A protein surface that mixes acids, bases, small nonpolar patches and loop backbone poses an awkward chemical problem. A binder has to push water aside without leaving polar groups short of partners. Here that surface belongs to an HTH merR-type domain-containing protein from Pseudomonadota, possibly just one domain of it, and the binder is an antibody Fv. Every structure and binding effect described here is computed, not measured.

Target sequence: MPKIVDGKEFYLAHEVAKVAGISKQTLLRWITEKRVKDAAKRDRNGWRLFTEPEVEAISRFAQDGA

Starting Fv: VH: QVQLQESGPGLVKPSETLSLTCTVSGGSLGFRLRFWGWIRQPPGKGLEWIGSIRPSESTYYNPSLKSRVTISVDTSKNQFSLKMNSMTAADTAVYYCARGDAGRDEDTGRLYMMGSNYWGQGTLVTVSS VL: QSALTQPPSVSGAPGQRVAISCTGSSADVRAFSEIHWYQQLPRTAPKLLIYGNDYRSSGVPDRFSGSQSGTSASLVITGLQPEDEADYFCQSVDFKTNRAVFGTGTKVTVL

Structure prediction before any mutation:
Amino acid sequence: MPKIVDGKEFYLAHEVAKVAGISKQTLLRWITEKRVKDAAKRDRNGWRLFTEPEVEAISRFAQDGA
Amino acid sequence: QVQLQESGPGLVKPSETLSLTCTVSGGSLGFRLRFWGWIRQPPGKGLEWIGSIRPSESTYYNPSLKSRVTISVDTSKNQFSLKMNSMTAADTAVYYCARGDAGRDEDTGRLYMMGSNYWGQGTLVTVSS
Amino acid sequence: QSALTQPPSVSGAPGQRVAISCTGSSADVRAFSEIHWYQQLPRTAPKLLIYGNDYRSSGVPDRFSGSQSGTSASLVITGLQPEDEADYFCQSVDFKTNRAVFGTGTKVTVL
């Protein structure tokens, strides 16, 4: 479920992976290999905070035959 | 923060059509990776899922209600609606609108509904005989 | 019309453990279904506690946990608190058909 930061919803990596239909490991590998754009924002523990447009882009990449 | 609010008549005559609207604030119906649903609860009883919609994509209905239910979206007003025909006393309930996140089936690539994490406060609809 | 069967009530003293079962037919709780759990305080809308069988929603204490096996699912509350007194509902969502069914509900009483 999305995290609220400054009144705005953000998605964590495991949530992005679930909506993209991939493993979290695959998502992180795609980010490392620069096949998808990394989240622009992180929380104070260093966890990625994905926006709705970022989630949609990753989901679309996964559907188009990553 | 996302908020949902039901609006519509609190009283409906038997055989008439119920029409309810859910107004969404603090978020957009335009994000396609979500489901928007209607759930009802007769006073003192349990919850019944009526149906859910993914805007511009698909609508899913409880098979027991499907013949008389229509769910629709108006993205320009950031609202989604429920119409239920042929109301009877058994349809007296609190009606909730709700938002749920999506998962994706790895095998088919289809989105599926997850639990509903935002709910309206609910509106009582009474069907007087 | 299907419903998932839950015990009508369970009770426990503060600090104790309670468990709520959610049992359906093979069609209602099958391999393609995910189980969600909701808490409903008096005169309020339900609140999502557990989604996807065992993920806790944001802000839900770790004393709430969920599990699924076969046609049965369970919500466990450890360290029971007075504020846990509420109705609890399970929900099955079949991710192949997007068909959803709620459980019959369980009233938790804190003694």

Numbering is sequential along each chain. Binder residues carry VH or VL, and all others are the target's. Each variant is built on and compared with the template, the best design so far.

Problem: What happens when VH R34K in CDR-H1 is paired with VH G115L in CDR-H3?

Solution: Computed binding goes down sharply. VH Arg34 forms salt bridges with Glu9 and Glu52 and a hydrogen bond with Tyr11. Lysine keeps the latter two but misses Glu9, perhaps because its compact amine cannot span as much as arginine's broad head. VH Leu115 only grazes Met1, as the glycine does, though it may share the blame.

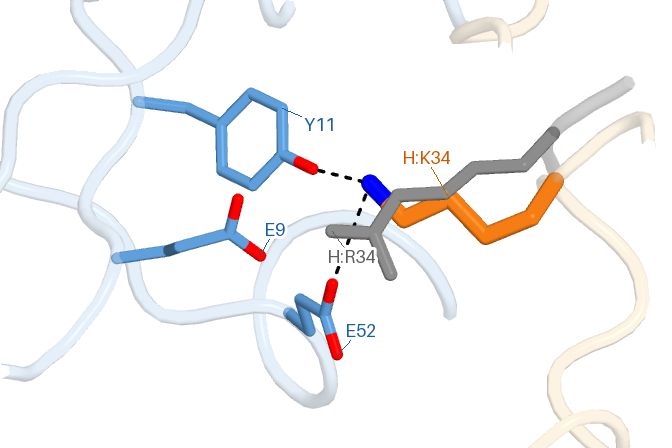
VH R34K beside Glu9, Tyr11 and Glu52, with the old side chain gray, the new one orange and target residues blue. In every panel, a dashed line is a polar contact in that particular model; some don't hold up in repeat predictions, and the text doesn't count them.

Problem: How does the template take VH L33M, E106A and Y112Q together with VL E34R?

Solution: This variant sends computed binding a long way down. VH Met33 adds Glu56 and Ser59 to the leucine's contact with Val19, while the other VH edits give up only glancing contacts. The likeliest culprit is in CDR-L1, where VL Glu34 pairs with Lys18. Arginine erases that salt bridge and offers a positive charge to a positive partner.

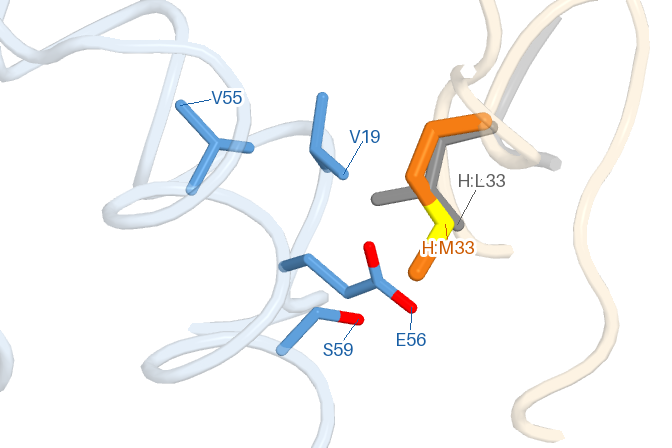
VH L33M with Val19, Val55, Glu56 and Ser59.

Problem: What comes of VH D101L in CDR-H3 and VL R99E in CDR-L3?

Solution: Computed binding goes down. VH Asp101 rests against Met1 and Pro2, whereas leucine lies against Met1, Tyr11 and Val19, a reasonable setting for a nonpolar group. VH Arg104 loses its packing on Val19, and VL position 99 has no lasting target contact either way. The contacts do not clearly explain the drop.

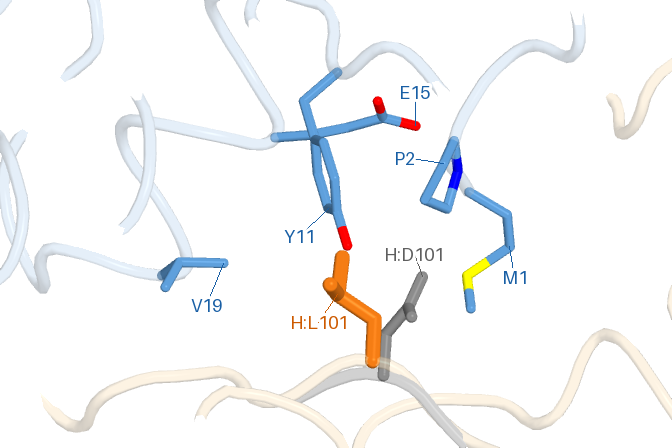
VH D101L among Met1, Pro2, Tyr11, Glu15 and Val19.

Problem: Where do VH F31N, R104M and E106Q, plus VL S57Y, take the design?

Solution: Computed binding goes far down, and the complex cannot be placed reliably. In the template, VH Phe31 packs against Glu52 and Val55. VH Arg104, in CDR-H3, lies along Val19 to Gly21 and hydrogen-bonds to Ser59, Gln63 and the backbone of Lys18 and Val19. Methionine cannot reproduce its side-chain bonds, a plausible cause among four edits.

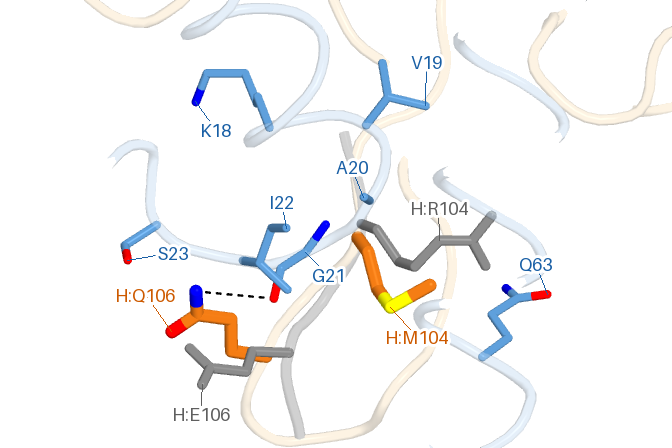
VH R104M and E106Q near Lys18 through Ser23 and Gln63.

Problem: What do VH N117E in CDR-H3 and VL S57A in CDR-L2 do?

Solution: Computed binding goes up, and this variant becomes the template. VH Glu117 extends the asparagine's contact with Met1 to include Pro2. VL Ala57 also settles against Met1, where serine has no regular contact. A longer side chain and a nonpolar methyl plausibly fit the target's N-terminus more snugly, although VH Asp101 and VL Leu48 lose their packing on Met1.

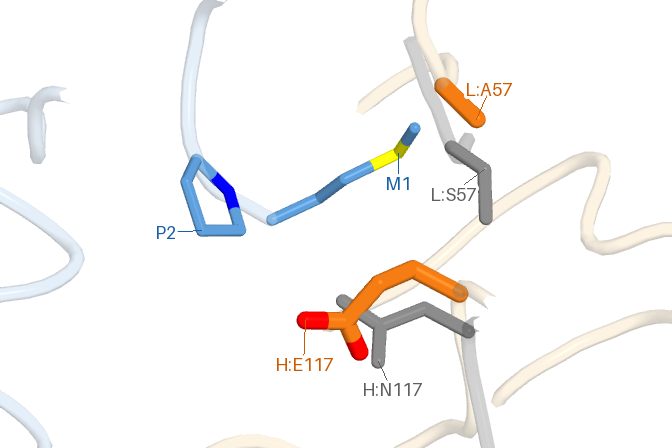
VH N117E and VL S57A beside Met1 and Pro2.

Problem: What follows from VH R99H and R104S combined with VL Y51I and Y55N?

Solution: There is a steep fall in computed binding, with no dependable binding geometry. All four original residues touch the target. VH Arg99 pairs with Glu9, VH Arg104 follows the stretch from Lys18 to Gly21, framework VL Tyr51 hydrogen-bonds to His14 and Glu15, and VL Tyr55 leans on His14. The smaller replacements probably give up too much at once.

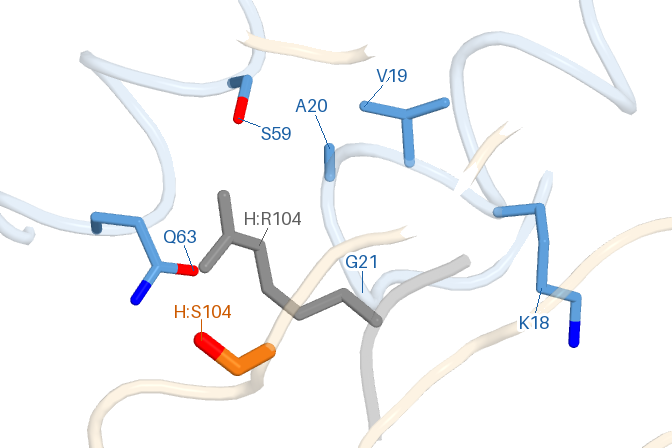
VH R104S, with the variant laid onto the earlier design's pose, near Lys18 through Gly21, Ser59 and Gln63.

Problem: How does the design respond to VH E106I, G109R and G115E, all in CDR-H3, with VL N98R?

Solution: Up goes computed binding, and all four edits join the template. VH Ile106 packs against Gly21, which glutamate only brushes. VH Arg109 turns a marginal contact into hydrogen bonds with Gln63 and the backbone of Ala20 and Gly21, while VH Arg104 gives up its bonds to Val19, Ser59 and Gln63. VH Glu115 gains a hydrogen bond to the Met1 backbone, and VL Arg98 stays off the target. Polar side chains meeting available backbone may explain the gain, but no edit is isolated.

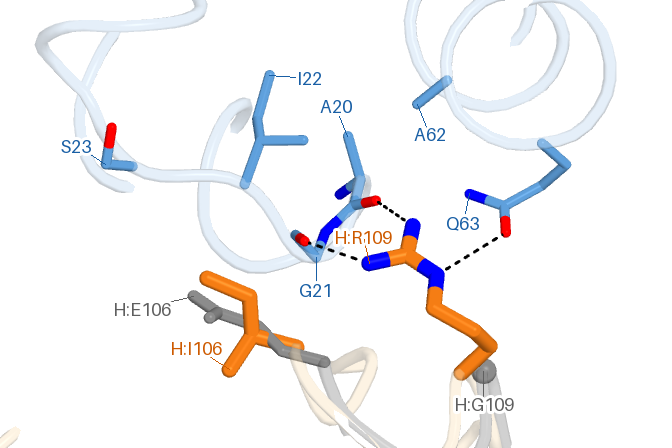
VH G109R and E106I near Ala20 through Ser23, Ala62 and Gln63.

Problem: What is the effect of VH R99N and D101S?

Solution: Computed binding goes down heavily. VH Arg99 has a salt bridge to Glu9, and in this template VH Asp101 packs against and hydrogen-bonds to Tyr11. Neither replacement keeps a lasting contact, probably because both are too short and asparagine lacks the charge.

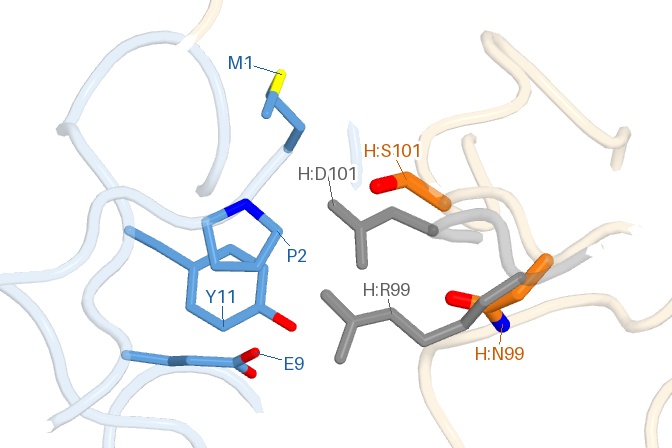
VH D101S and R99N with Met1, Pro2, Glu9 and Tyr11.

Problem: How do VH R104P and Y118I fare?

Solution: They take computed binding far down and leave the docking uncertain. VH Tyr118 only skims Met1, Ile4 and Glu9 here, but VH Arg104 makes a backbone-to-backbone hydrogen bond with Lys18. Proline has no amide hydrogen and restricts the backbone, so it may disrupt that pairing as well as the packing on Ala20, Gly21 and Gln63.

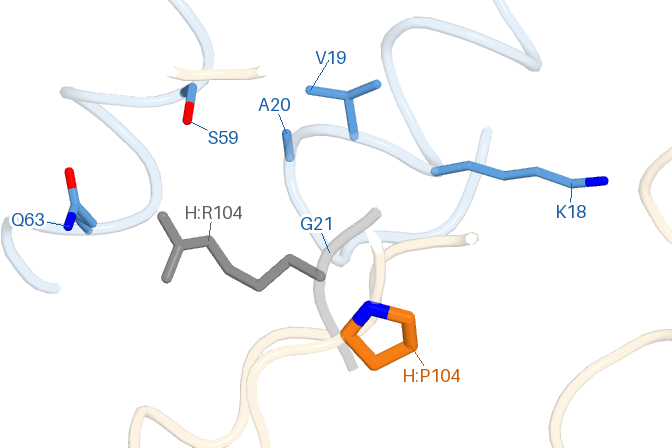
VH R104P beside Lys18 through Gly21, Ser59 and Gln63.

Problem: What happens with VH F31V in CDR-H1 and VH M114S in CDR-H3?

Solution: The pair brings computed binding down. VH Phe31 covers Tyr11, Glu52 and Val55, whereas valine hardly reaches Glu52, and nearby VH Arg34 loses its salt bridge to that acid. VH Ser114 trades methionine's packing on Lys18 for a hydrogen bond, and VH Glu115 gains a salt bridge there. These additions apparently do not cover the losses.

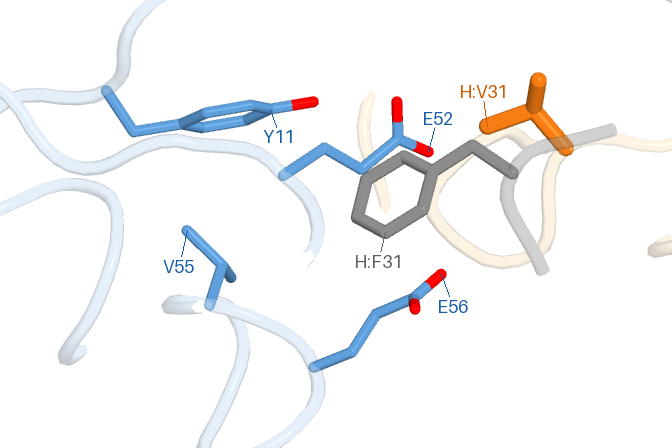
VH F31V with Tyr11, Glu52, Val55 and Glu56.

Problem: What does the set VH R34L, D101L, A102L and E117D do?

Solution: Computed binding goes down. VH Leu34 cannot replace arginine's bonds to Tyr11 and Glu52. VH Leu101 packs on Pro2 and Tyr11 without aspartate's hydrogen bond, and VH Leu102, like alanine, only brushes Val19. VH Asp117 loses Pro2 and sits close to the like charge of Glu9. Poorer charge matching is a reasonable explanation.

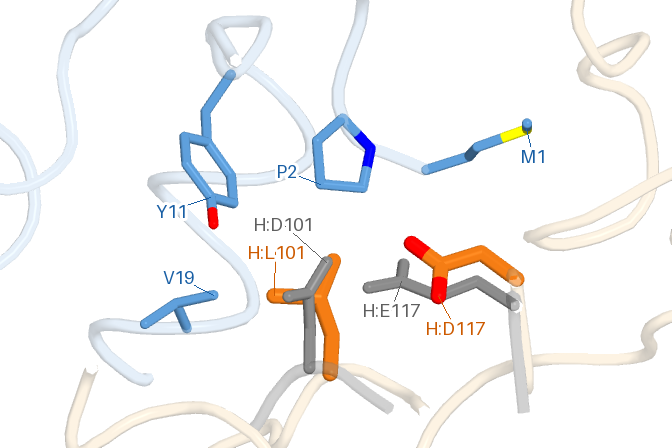
VH D101L and E117D near Met1, Pro2, Tyr11 and Val19.

Problem: What if VH F31V is paired with VL Y55W in CDR-L2?

Solution: The result is a large step down in computed binding. VH Val31 keeps only Glu52 of phenylalanine's partners. VL Trp55 adds Leu12 and Trp47 to tyrosine's contact with His14 and hydrogen-bonds to the histidine. Even so, this pair fares worse than VH F31V with M114S, a difference the contacts do not explain.

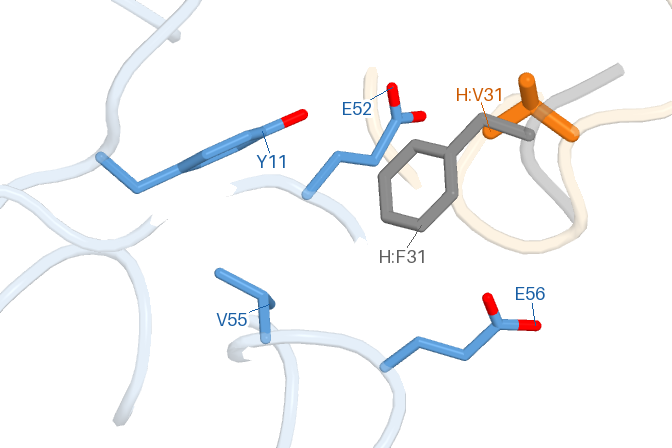
VH F31V near Tyr11, Glu52, Val55 and Glu56.

Problem: And what if VL Y55W comes with VH R104G?

Solution: Computed binding goes down steeply, and no trustworthy complex emerges. The previous variant docks with the same tryptophan, so suspicion falls on VH Gly104. Glycine could in principle keep the backbone bond to Lys18, but it has no side chain to lay across Ala20, Gly21 and Gln63, and it may loosen the loop.

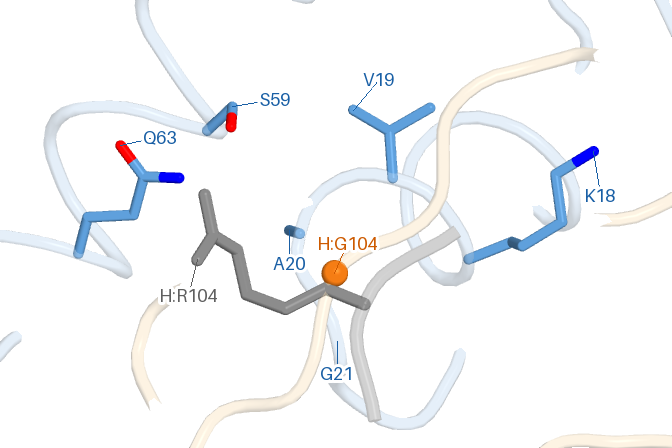
VH R104G with Lys18 through Gly21, Ser59 and Gln63.

Problem: How does VH R104K behave alongside VL E34D, Y51R and Y55K?

Solution: A large drop in computed binding comes with an unresolved binding mode. VH Lys104 and VL Asp34 preserve charge but alter the shape or reach of side chains near Lys18. The other edits remove the rings that rest on Met1, Glu15 and His14 and add positive charge. Any of these could contribute.

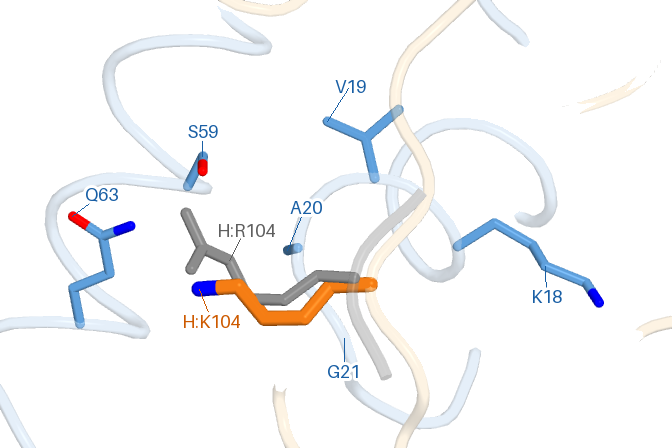
VH R104K beside Lys18 through Gly21, Ser59 and Gln63.

Problem: What comes of combining VH F31S with VH D101L?

Solution: Computed binding goes up, making this variant the template. VH Ser31 trades phenylalanine's packing for a hydrogen bond to Glu52, which neither valine nor phenylalanine can offer. VH Leu101 gives up aspartate's hydrogen bond to Tyr11 but packs against both Tyr11 and Val19, just as VH Leu33 shifts from Val19 to Glu52. The leucine also appears in two variants that fare worse, so any benefit probably depends on its company.

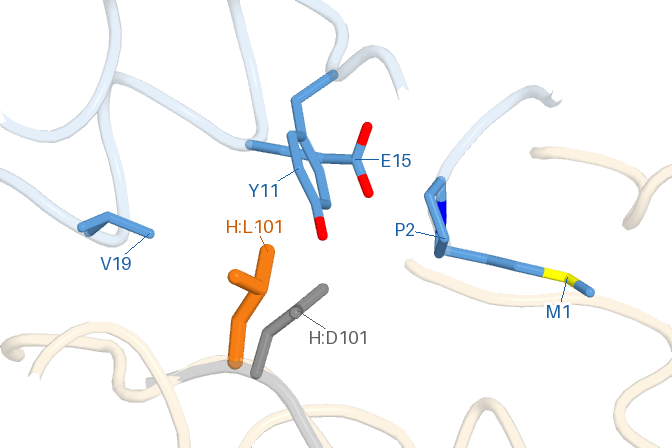
VH D101L with Met1, Pro2, Tyr11, Glu15 and Val19.

Problem: What do VH F35H in CDR-H1 and VH E117D in CDR-H3 change?

Solution: Computed binding goes down, so the template stands. Neither residue at VH position 35 holds a target contact, and VH Asp117 touches Met1 and Pro2 just as glutamate does. Neighbouring VH Tyr118, however, loses its packing on Pro2 and its hydrogen bond to Glu9. An indirect shift of the loops may be responsible.

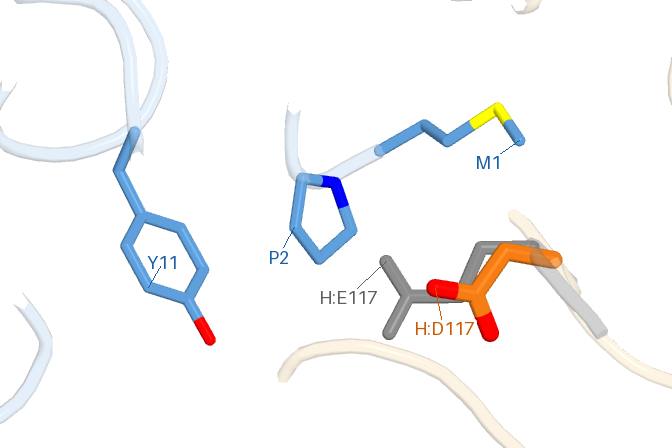
VH E117D beside Met1, Pro2 and Tyr11.

The best design overall carries VH F31S, D101L, E106I, G109R, G115E and N117E, with VL S57A and N98R. Its computed binding is far above that of the starting Fv, and its interface is predicted with confidence.

Final Fv: VH: QVQLQESGPGLVKPSETLSLTCTVSGGSLGSRLRFWGWIRQPPGKGLEWIGSIRPSESTYYNPSLKSRVTISVDTSKNQFSLKMNSMTAADTAVYYCARGLAGRDIDTRRLYMMESEYWGQGTLVTVSS VL: QSALTQPPSVSGAPGQRVAISCTGSSADVRAFSEIHWYQQLPRTAPKLLIYGNDYRASGVPDRFSGSQSGTSASLVITGLQPEDEADYFCQSVDFKTRRAVFGTGTKVTVL

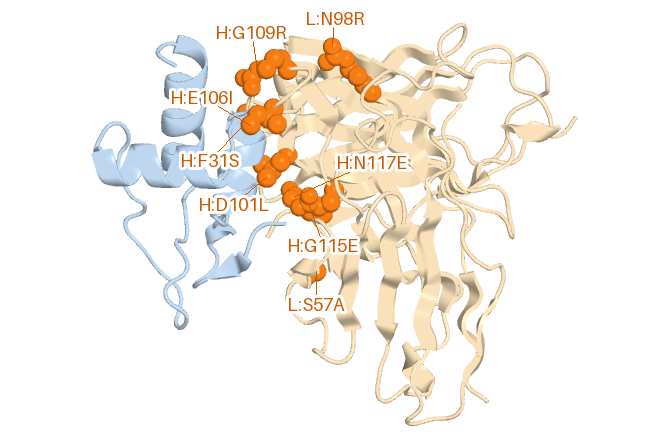
The whole final complex, with the target pale blue, the binder pale orange and side chains that differ from the start as orange spheres.

For this target, the predictions favor long, oppositely charged partners for its charged residues: VH Arg34 and Arg99 at Glu9 and Glu52, and VL Glu34 at Lys18. Beside them, a small hydrogen bond donor at VH 31 suits Glu52, paired with a leucine at VH 101 against Tyr11 and Val19.

The stretch from Lys18 to Ser23 appears to want backbone hydrogen bonds and close packing, supplied by VH Arg104, Arg109 and Ile106. The N-terminus is best served by VH Glu115 at its backbone, with VH Glu117 and VL Leu48, Tyr51 and Ala57 around Met1. VL Tyr55 covers His14.

The predictions argue against replacing VH Arg104, since every variant that does so loses a reliable placement, though always with other edits present. They also disfavor shortening the salt-bridging arginines, reversing the charge that faces Lys18, and using valine at VH 31 or aspartate at VH 117. Extra contacts alone, like those of tryptophan at VL 55, do not ensure better computed binding.